User: What surface does this nanobody cover on its target, a DUF3791 domain-containing protein from the FCB group?

Target: MDKYRIPYLNMIVRKFAERYSLTLQNAFEYLLKFGGMKYLIDFYEIEHTLPIEDTLDELAATCCDAGGSIK

Starting nanobody: QVQLVESGGGLVQVGGSLRLSCVVSGSIFSIGIVGWYRQAPGKRREMVADINSSDIIRYAGSVKGRFTISRDNAKKTSYLQMNNVKPEDTGVYYCRLRGSGQYWGQGTQVTVSS

Computed backbone of the complex, before any changes:
Amino acid sequence: MDKYRIPYLNMIVRKFAERYSLTLQNAFEYLLKFGGMKYLIDFYEIEHTLPIEDTLDELAATCCDAGGSIK
Amino acid sequence: QVQLVESGGGLVQVGGSLRLSCVVSGSIFSIGIVGWYRQAPGKRREMVADINSSDIIRYAGSVKGRFTISRDNAKKTSYLQMNNVKPEDTGVYYCRLRGSGQYWGQGTQVTVSS
């Protein structure tokens, strides 16, 4: 993992936790379990250029498609 | 300014194959994420496949090994090759472009019959 991507990933996890009223640990575990972290890593080149709210929407949809309950 | 037009939908028998095409008008095709989504009656729209400008691909688990997404930057076209189709693949298939905005086509119907 490129070390310049780590601050972005950490920021997105924090924003996801804030948006859905989760602890940081629960947000991270949820995104990891339901494929959100893999999406962020694989599609970083585009996602880090987009509005944060649009990325959070995509993460919620990605995780929901994989069985997650957050919508 | 950006328009997506899907084609290639139709009736296909279980176990058969069908190839969908999405032609994108506009300059952002080559830098965005092109995706295919589908919606069956009574269900919400779900991701089928995404491909980015570096050919990193994501598939829904239900289609892995059966569907292949690709892109042709010269033609500004994405393809979804659907092989070994199943009844659950029935639905309206939408092309999506995600970049400096999010753009959708109008959809093409795929119906899998026995």

Advisor: It covers a mostly helical patch where the target's Tyr39, Phe43, Ile46 and Leu50 lie among acidic residues, including Asp42, Glu47, Asp54 and Glu58. All structures and binding changes here are computed predictions, not laboratory measurements. Numbering runs sequentially along each chain, without an antibody scheme. Each mutant is built from and compared with the reference, the best design so far.

User: Could p.Arg96Asn weaken the interaction with the target?

Advisor: Yes, it is predicted to weaken it greatly. Arg96, in the binder's CDR3 loop, forms a salt bridge with target Glu58. Asparagine is shorter and neutral, and the mutant has no reliable bound arrangement, which suggests that this charge pair anchors the nanobody.

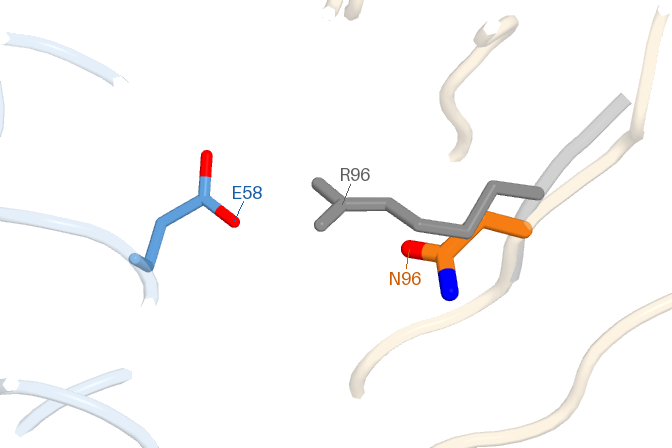
p.Arg96Asn is shown with the old side chain in gray, the new one in orange and target Glu58 in blue. Here and below, any dashes link polar atoms that lie close in one sampled model; the discussion ignores those that don't recur across predictions.

User: Quick question: does p.Ile33Lys improve predicted binding?

Advisor: No, predicted binding is far worse. Ile33 in CDR1 rests against target Phe43 and Ile46. The mutant cannot be placed with confidence, plausibly because lysine brings a charge onto a hydrophobic patch.

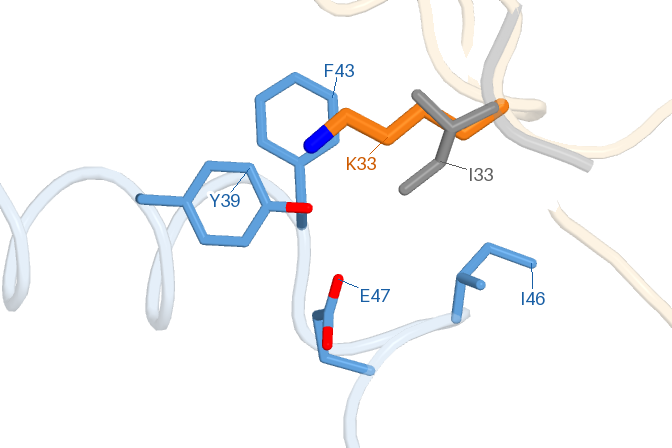
p.Ile33Lys is overlaid on the reference pose beside target Tyr39, Phe43, Ile46 and Glu47.

User: Is p.Ile31Asp expected to bind more tightly than the reference?

Advisor: No, it is expected to bind much less tightly. This CDR1 position only grazes target Ile46 with either side chain, so the contacts do not explain the loss. An added negative charge may be unwelcome near such an acidic surface.

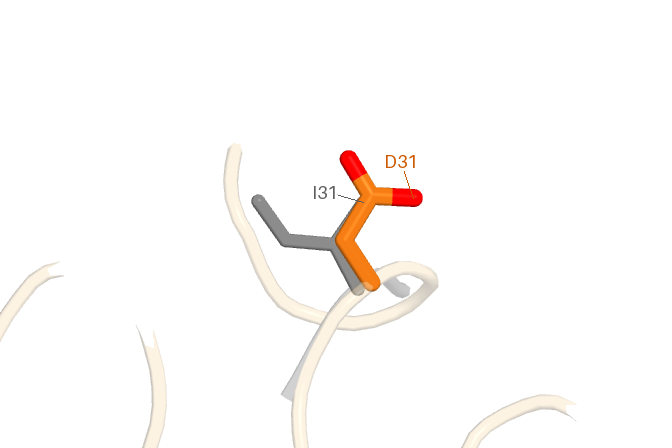
p.Ile31Asp is shown with no target residue near enough to draw.

User: Could p.Ile31Val + p.Arg98Phe + p.Gln102Lys weaken the interaction?

Advisor: Yes, a large loss is predicted. In CDR3, Arg98 makes salt bridges with target Glu47 and Glu58, lies against Leu50 and hydrogen-bonds to the Asp54 backbone. Binder Ile31 and Gln102 merely brush target Ile46 and Glu58, respectively. No dependable pose emerges for the mutant. Phenylalanine cannot replace arginine's polar contacts, making it the main suspect, though the mutations are not separated.

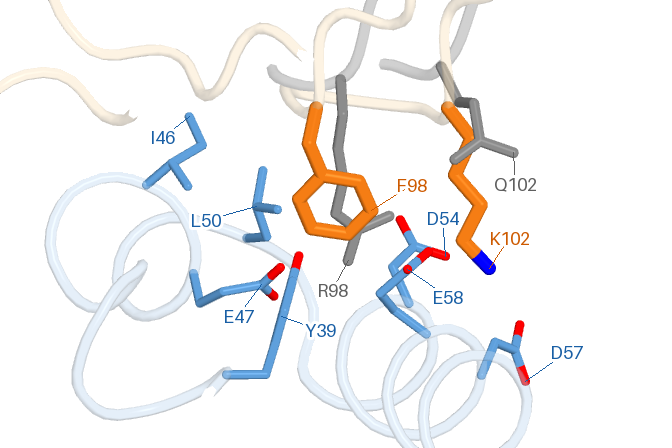
p.Arg98Phe + p.Gln102Lys is shown with target residues including Glu47, Leu50, Asp54 and Glu58.

User: Does p.Arg96His + p.Arg98Gly + p.Ser100Arg make modelled binding better?

Advisor: No, modelled binding falls sharply, and the pose becomes uncertain. CDR3 loses the arginines that pair with target Glu47 and Glu58. A new arginine at binder position 100, where serine only skims target Leu50, apparently cannot compensate, so the placement of a charge seems to matter.

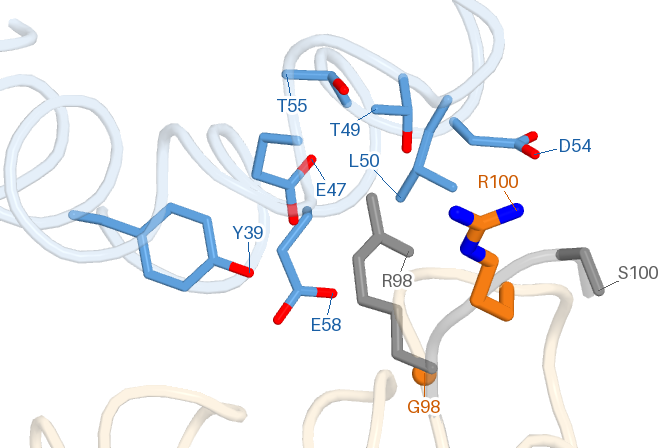
p.Arg98Gly + p.Ser100Arg is overlaid on the reference pose near target Glu47, Leu50, Asp54 and Glu58.

User: Is p.Arg58Tyr + p.Arg98Trp + p.Gly99Trp predicted to bind more tightly than the reference?

Advisor: No, it is predicted to bind far less tightly. The binder's Arg58, in CDR2, lies against target Tyr39 and Phe43, forms a salt bridge with target Glu58 and hydrogen-bonds to Thr62. Aromatic rings replace it, Arg98 and tiny Gly99, which sits at the edge of target Ile46 and Leu50. Lost charge and added bulk could both explain why no convincing complex forms.

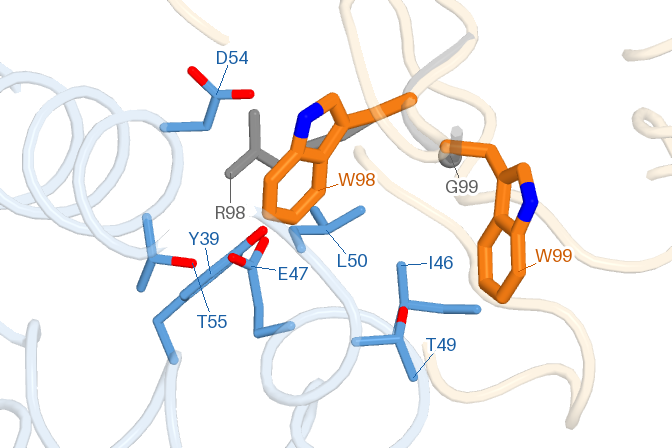
p.Arg98Trp + p.Gly99Trp is overlaid on the reference pose near target Ile46, Glu47, Leu50 and Asp54.

User: Could p.Asp50Thr + p.Ile56Thr + p.Gly99Ala weaken the interaction?

Advisor: Yes, it is expected to weaken it severely. In CDR2, Asp50 contacts target Phe43 and Ile56 contacts target Asp42. Asp50 also lies near target Glu58, so removing its charge might relieve repulsion. Yet the mutant has no trustworthy pose, and the loss cannot be assigned to either threonine or to the alanine in CDR3.

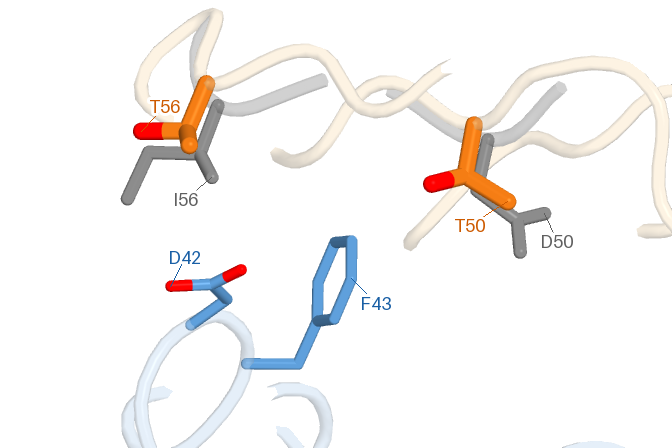
p.Asp50Thr + p.Ile56Thr is shown with target Asp42 and Phe43.

User: Does p.Asn52Trp + p.Arg58Leu + p.Arg98Tyr improve predicted binding?

Advisor: No, predicted binding is much worse, with no clear placement on the target. Tryptophan may crowd target Phe43, which Asn52 of CDR2 touches, while leucine and tyrosine cannot keep the arginines' salt bridges. Any of these could contribute.

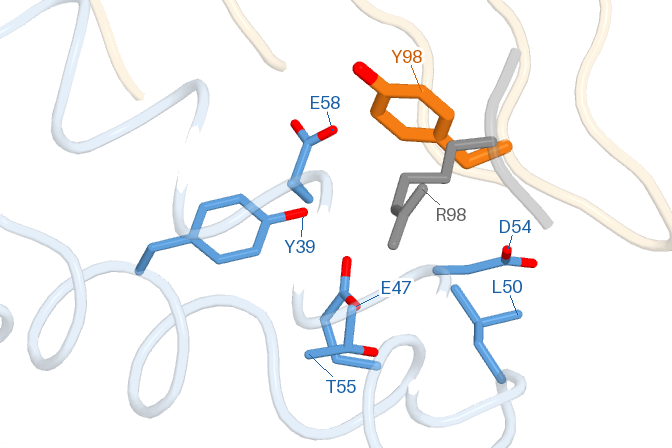
p.Arg98Tyr is overlaid on the reference pose near target Tyr39, Glu47, Leu50 and Glu58.

User: Is p.Arg58Asn expected to bind more tightly than the reference?

Advisor: No, far weaker binding is expected. The pose is unresolved, but asparagine lacks the charge to pair with target Glu58 and probably the reach to span Tyr39, Phe43 and Thr62. This single mutation points to binder Arg58 as important in its own right. The starting design remains the reference.

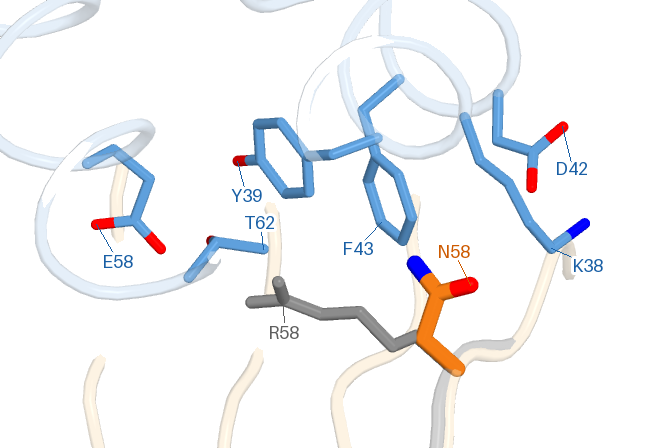
p.Arg58Asn is overlaid on the reference pose near target Tyr39, Phe43, Glu58 and Thr62.

User: Could p.Gly32Thr + p.Asn52Ala + p.Gly99Ala weaken the interaction?

Advisor: Unlikely; it is predicted to strengthen it, and this mutant becomes the reference. Thr32 in CDR1 grazes target Ile46 as glycine does, and Ala52 keeps the contact with target Phe43. Ala99 still skims target Leu50 but no longer Ile46, while binder Arg98 gains packing against target Asp54. A small nonpolar residue may suit the Phe43 ring, and alanine may steady CDR3, but this mutant cannot divide the credit.

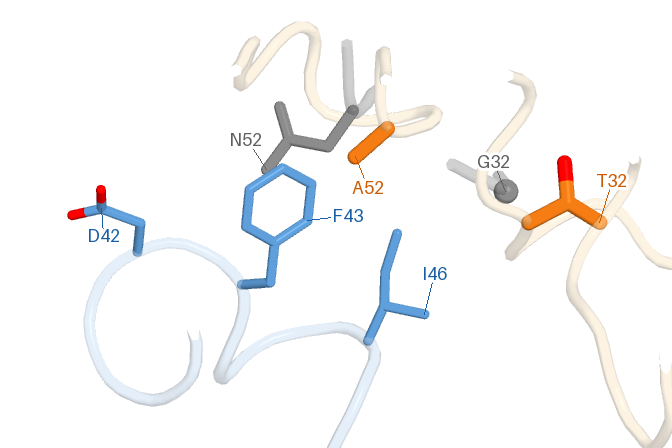
p.Gly32Thr + p.Asn52Ala is shown with target Asp42, Phe43 and Ile46.

User: Quick question: does p.Ile56Ala make modelled binding better?

Advisor: Yes, modelled binding goes up, and the mutation is kept. In the reference, Ile56 touches target Asp42 and Phe43, whereas alanine touches only Phe43. Binder Ser54 now meets target Glu45, and the Gly101 backbone hydrogen-bonds to target Asp54, although Arg98 loses its packing there. Trimming a hydrophobic group beside an acid may let the loops settle more comfortably.

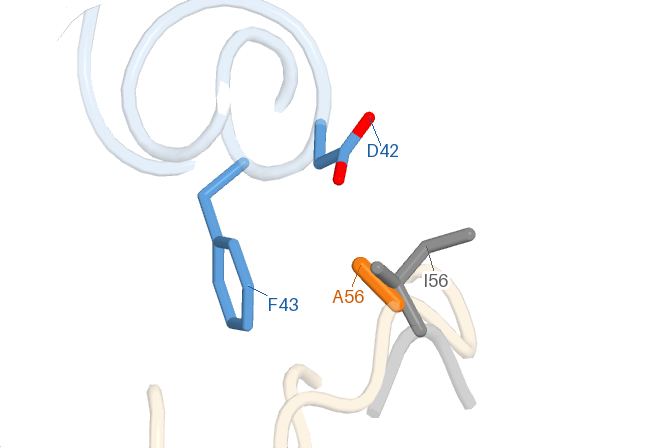
p.Ile56Ala is shown with target Asp42 and Phe43.

User: Is p.Ile28Leu + p.Thr32Ser + p.Asp55Gly predicted to bind more tightly than the reference?

Advisor: Yes, tighter binding is predicted, so all three mutations carry forward. Binder positions 28 in CDR1 and 55 in CDR2 make no lasting target contact before or after, Ser32 still grazes target Ile46, and the hydrogen bond from binder Gly101 to target Asp54 disappears. The contacts do not explain the gain, though shedding a negative charge could help against an acidic target.

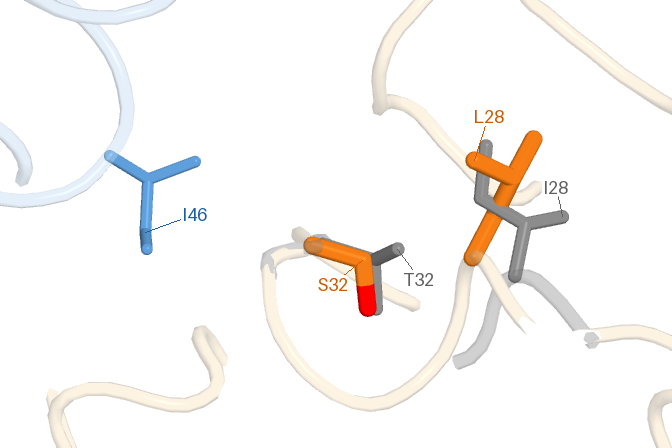
p.Ile28Leu + p.Thr32Ser is shown with target Ile46.

User: Could p.Ala56Ile + p.Ala99Gly + p.Ser100Arg weaken the interaction?

Advisor: Yes, weaker binding is predicted, so the reference stands. Ile56 regains target Asp42, Gly99 brushes target Ile46 as well as Leu50, and Arg100 loses serine's light touch on Leu50 without finding a steady partner. The backbone of binder Met47 gains a hydrogen bond to target Asp65, but Ser54 leaves target Glu45. Undoing the favorable Ala56 probably accounts for some of the loss.

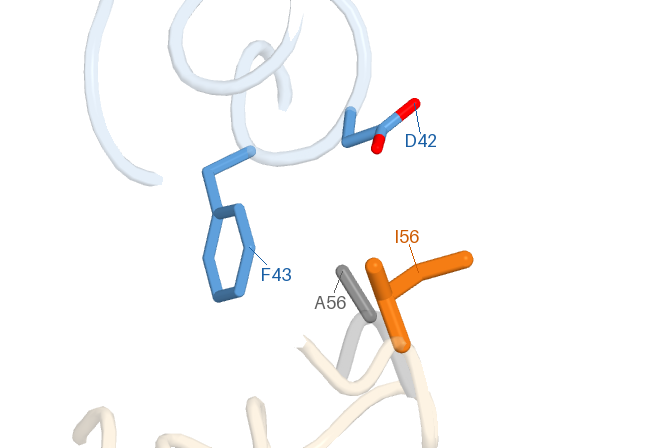
p.Ala56Ile is shown with target Asp42 and Phe43.

User: Does p.Ser32Gly + p.Ser54Asn + p.Arg96Tyr improve predicted binding?

Advisor: No, predicted binding drops steeply. Tyr96 has no stable target contact to replace the salt bridge with Glu58. Asn54 only skims target Glu45 and Ile46, where serine sits against Glu45, and Gly32 keeps a faint contact with Ile46. Binder Arg98 gains packing against target Leu50. The lost salt bridge is the likeliest cause, given the result for p.Arg96Asn.

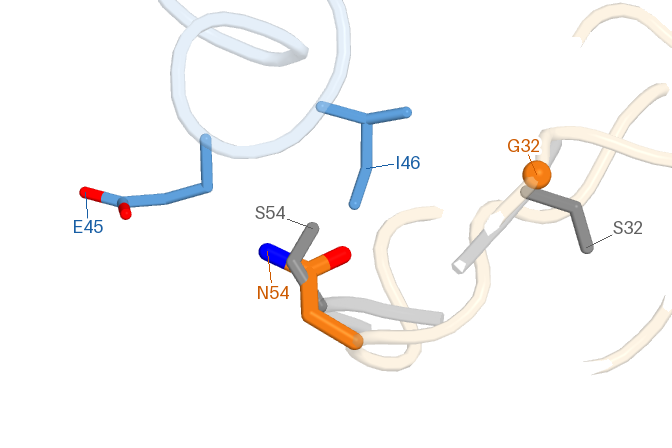
p.Ser32Gly + p.Ser54Asn is shown with target Glu45 and Ile46.

User: Is p.Arg98Trp expected to bind more tightly than the reference?

Advisor: No, it is expected to bind far less tightly. In this reference, Arg98 hydrogen-bonds to target Tyr39, forms a salt bridge with Glu47 and rests against Glu58. Tryptophan alone leaves the complex without a credible pose, suggesting that a large ring cannot stand in for a flexible, positively charged side chain here.

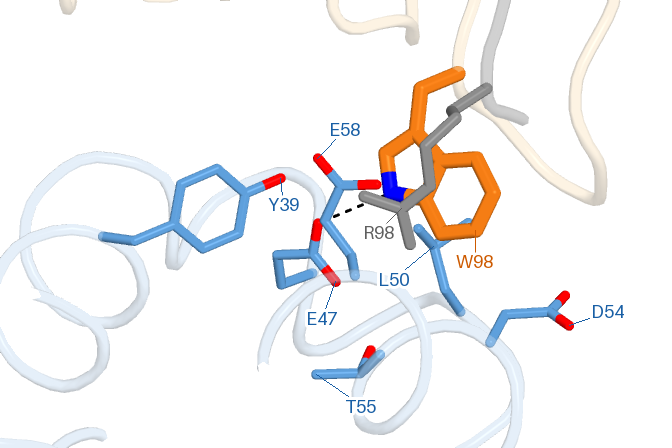
p.Arg98Trp is shown with target residues including Tyr39, Glu47 and Glu58.

User: Could p.Ala99Gly weaken the interaction?

Advisor: Yes, it is predicted to weaken it, so alanine stays. Either residue only grazes target Leu50, but with glycine the neighboring Arg98 loses its hydrogen bond to target Tyr39 and leans against Leu50 and Asp54. Alanine may therefore act indirectly, restricting the loop so that the arginine is better placed.

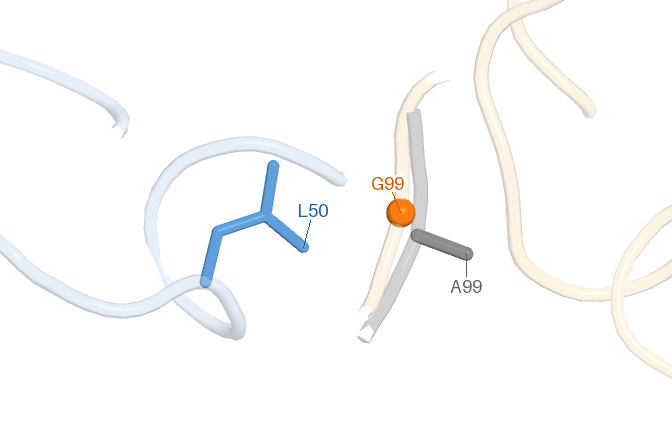
p.Ala99Gly is shown with target Leu50.

User: Which design comes out best overall?

Advisor: The best carries p.Ile28Leu + p.Gly32Ser + p.Asn52Ala + p.Asp55Gly + p.Ile56Ala + p.Gly99Ala. It is predicted to bind far better than the starting nanobody, with a confidently modelled interface.

Final sequence: QVQLVESGGGLVQVGGSLRLSCVVSGSLFSISIVGWYRQAPGKRREMVADIASSGAIRYAGSVKGRFTISRDNAKKTSYLQMNNVKPEDTGVYYCRLRASGQYWGQGTQVTVSS

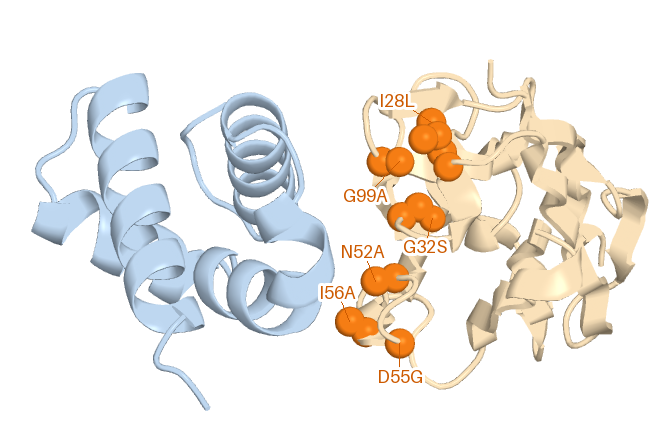
The final complex shows the target in pale blue and the binder in pale orange, with side chains that differ from the start as orange spheres.

User: What does this target want from a binder?

Advisor: The predictions favor long, positively charged side chains around a hydrophobic center. Binder Arg58 and Arg96 pair with target Glu58, Arg98 engages target Glu47 and Tyr39, and nonpolar Ile33 covers target Phe43 and Ile46. At each of these positions, the single replacement tried sharply lowers predicted binding.

Around these anchors, the predictions favor small residues: alanine at binder position 56 against target Phe43, and alanine over glycine at position 99. Binder Ala52, Ser54 and Asp50 also line the interface, but none is tested alone, so their individual value is less certain.

They argue against swapping the anchoring arginines for aromatic or short neutral residues, putting lysine at binder position 33, or putting aspartate at position 31, even though that position hardly reaches the target.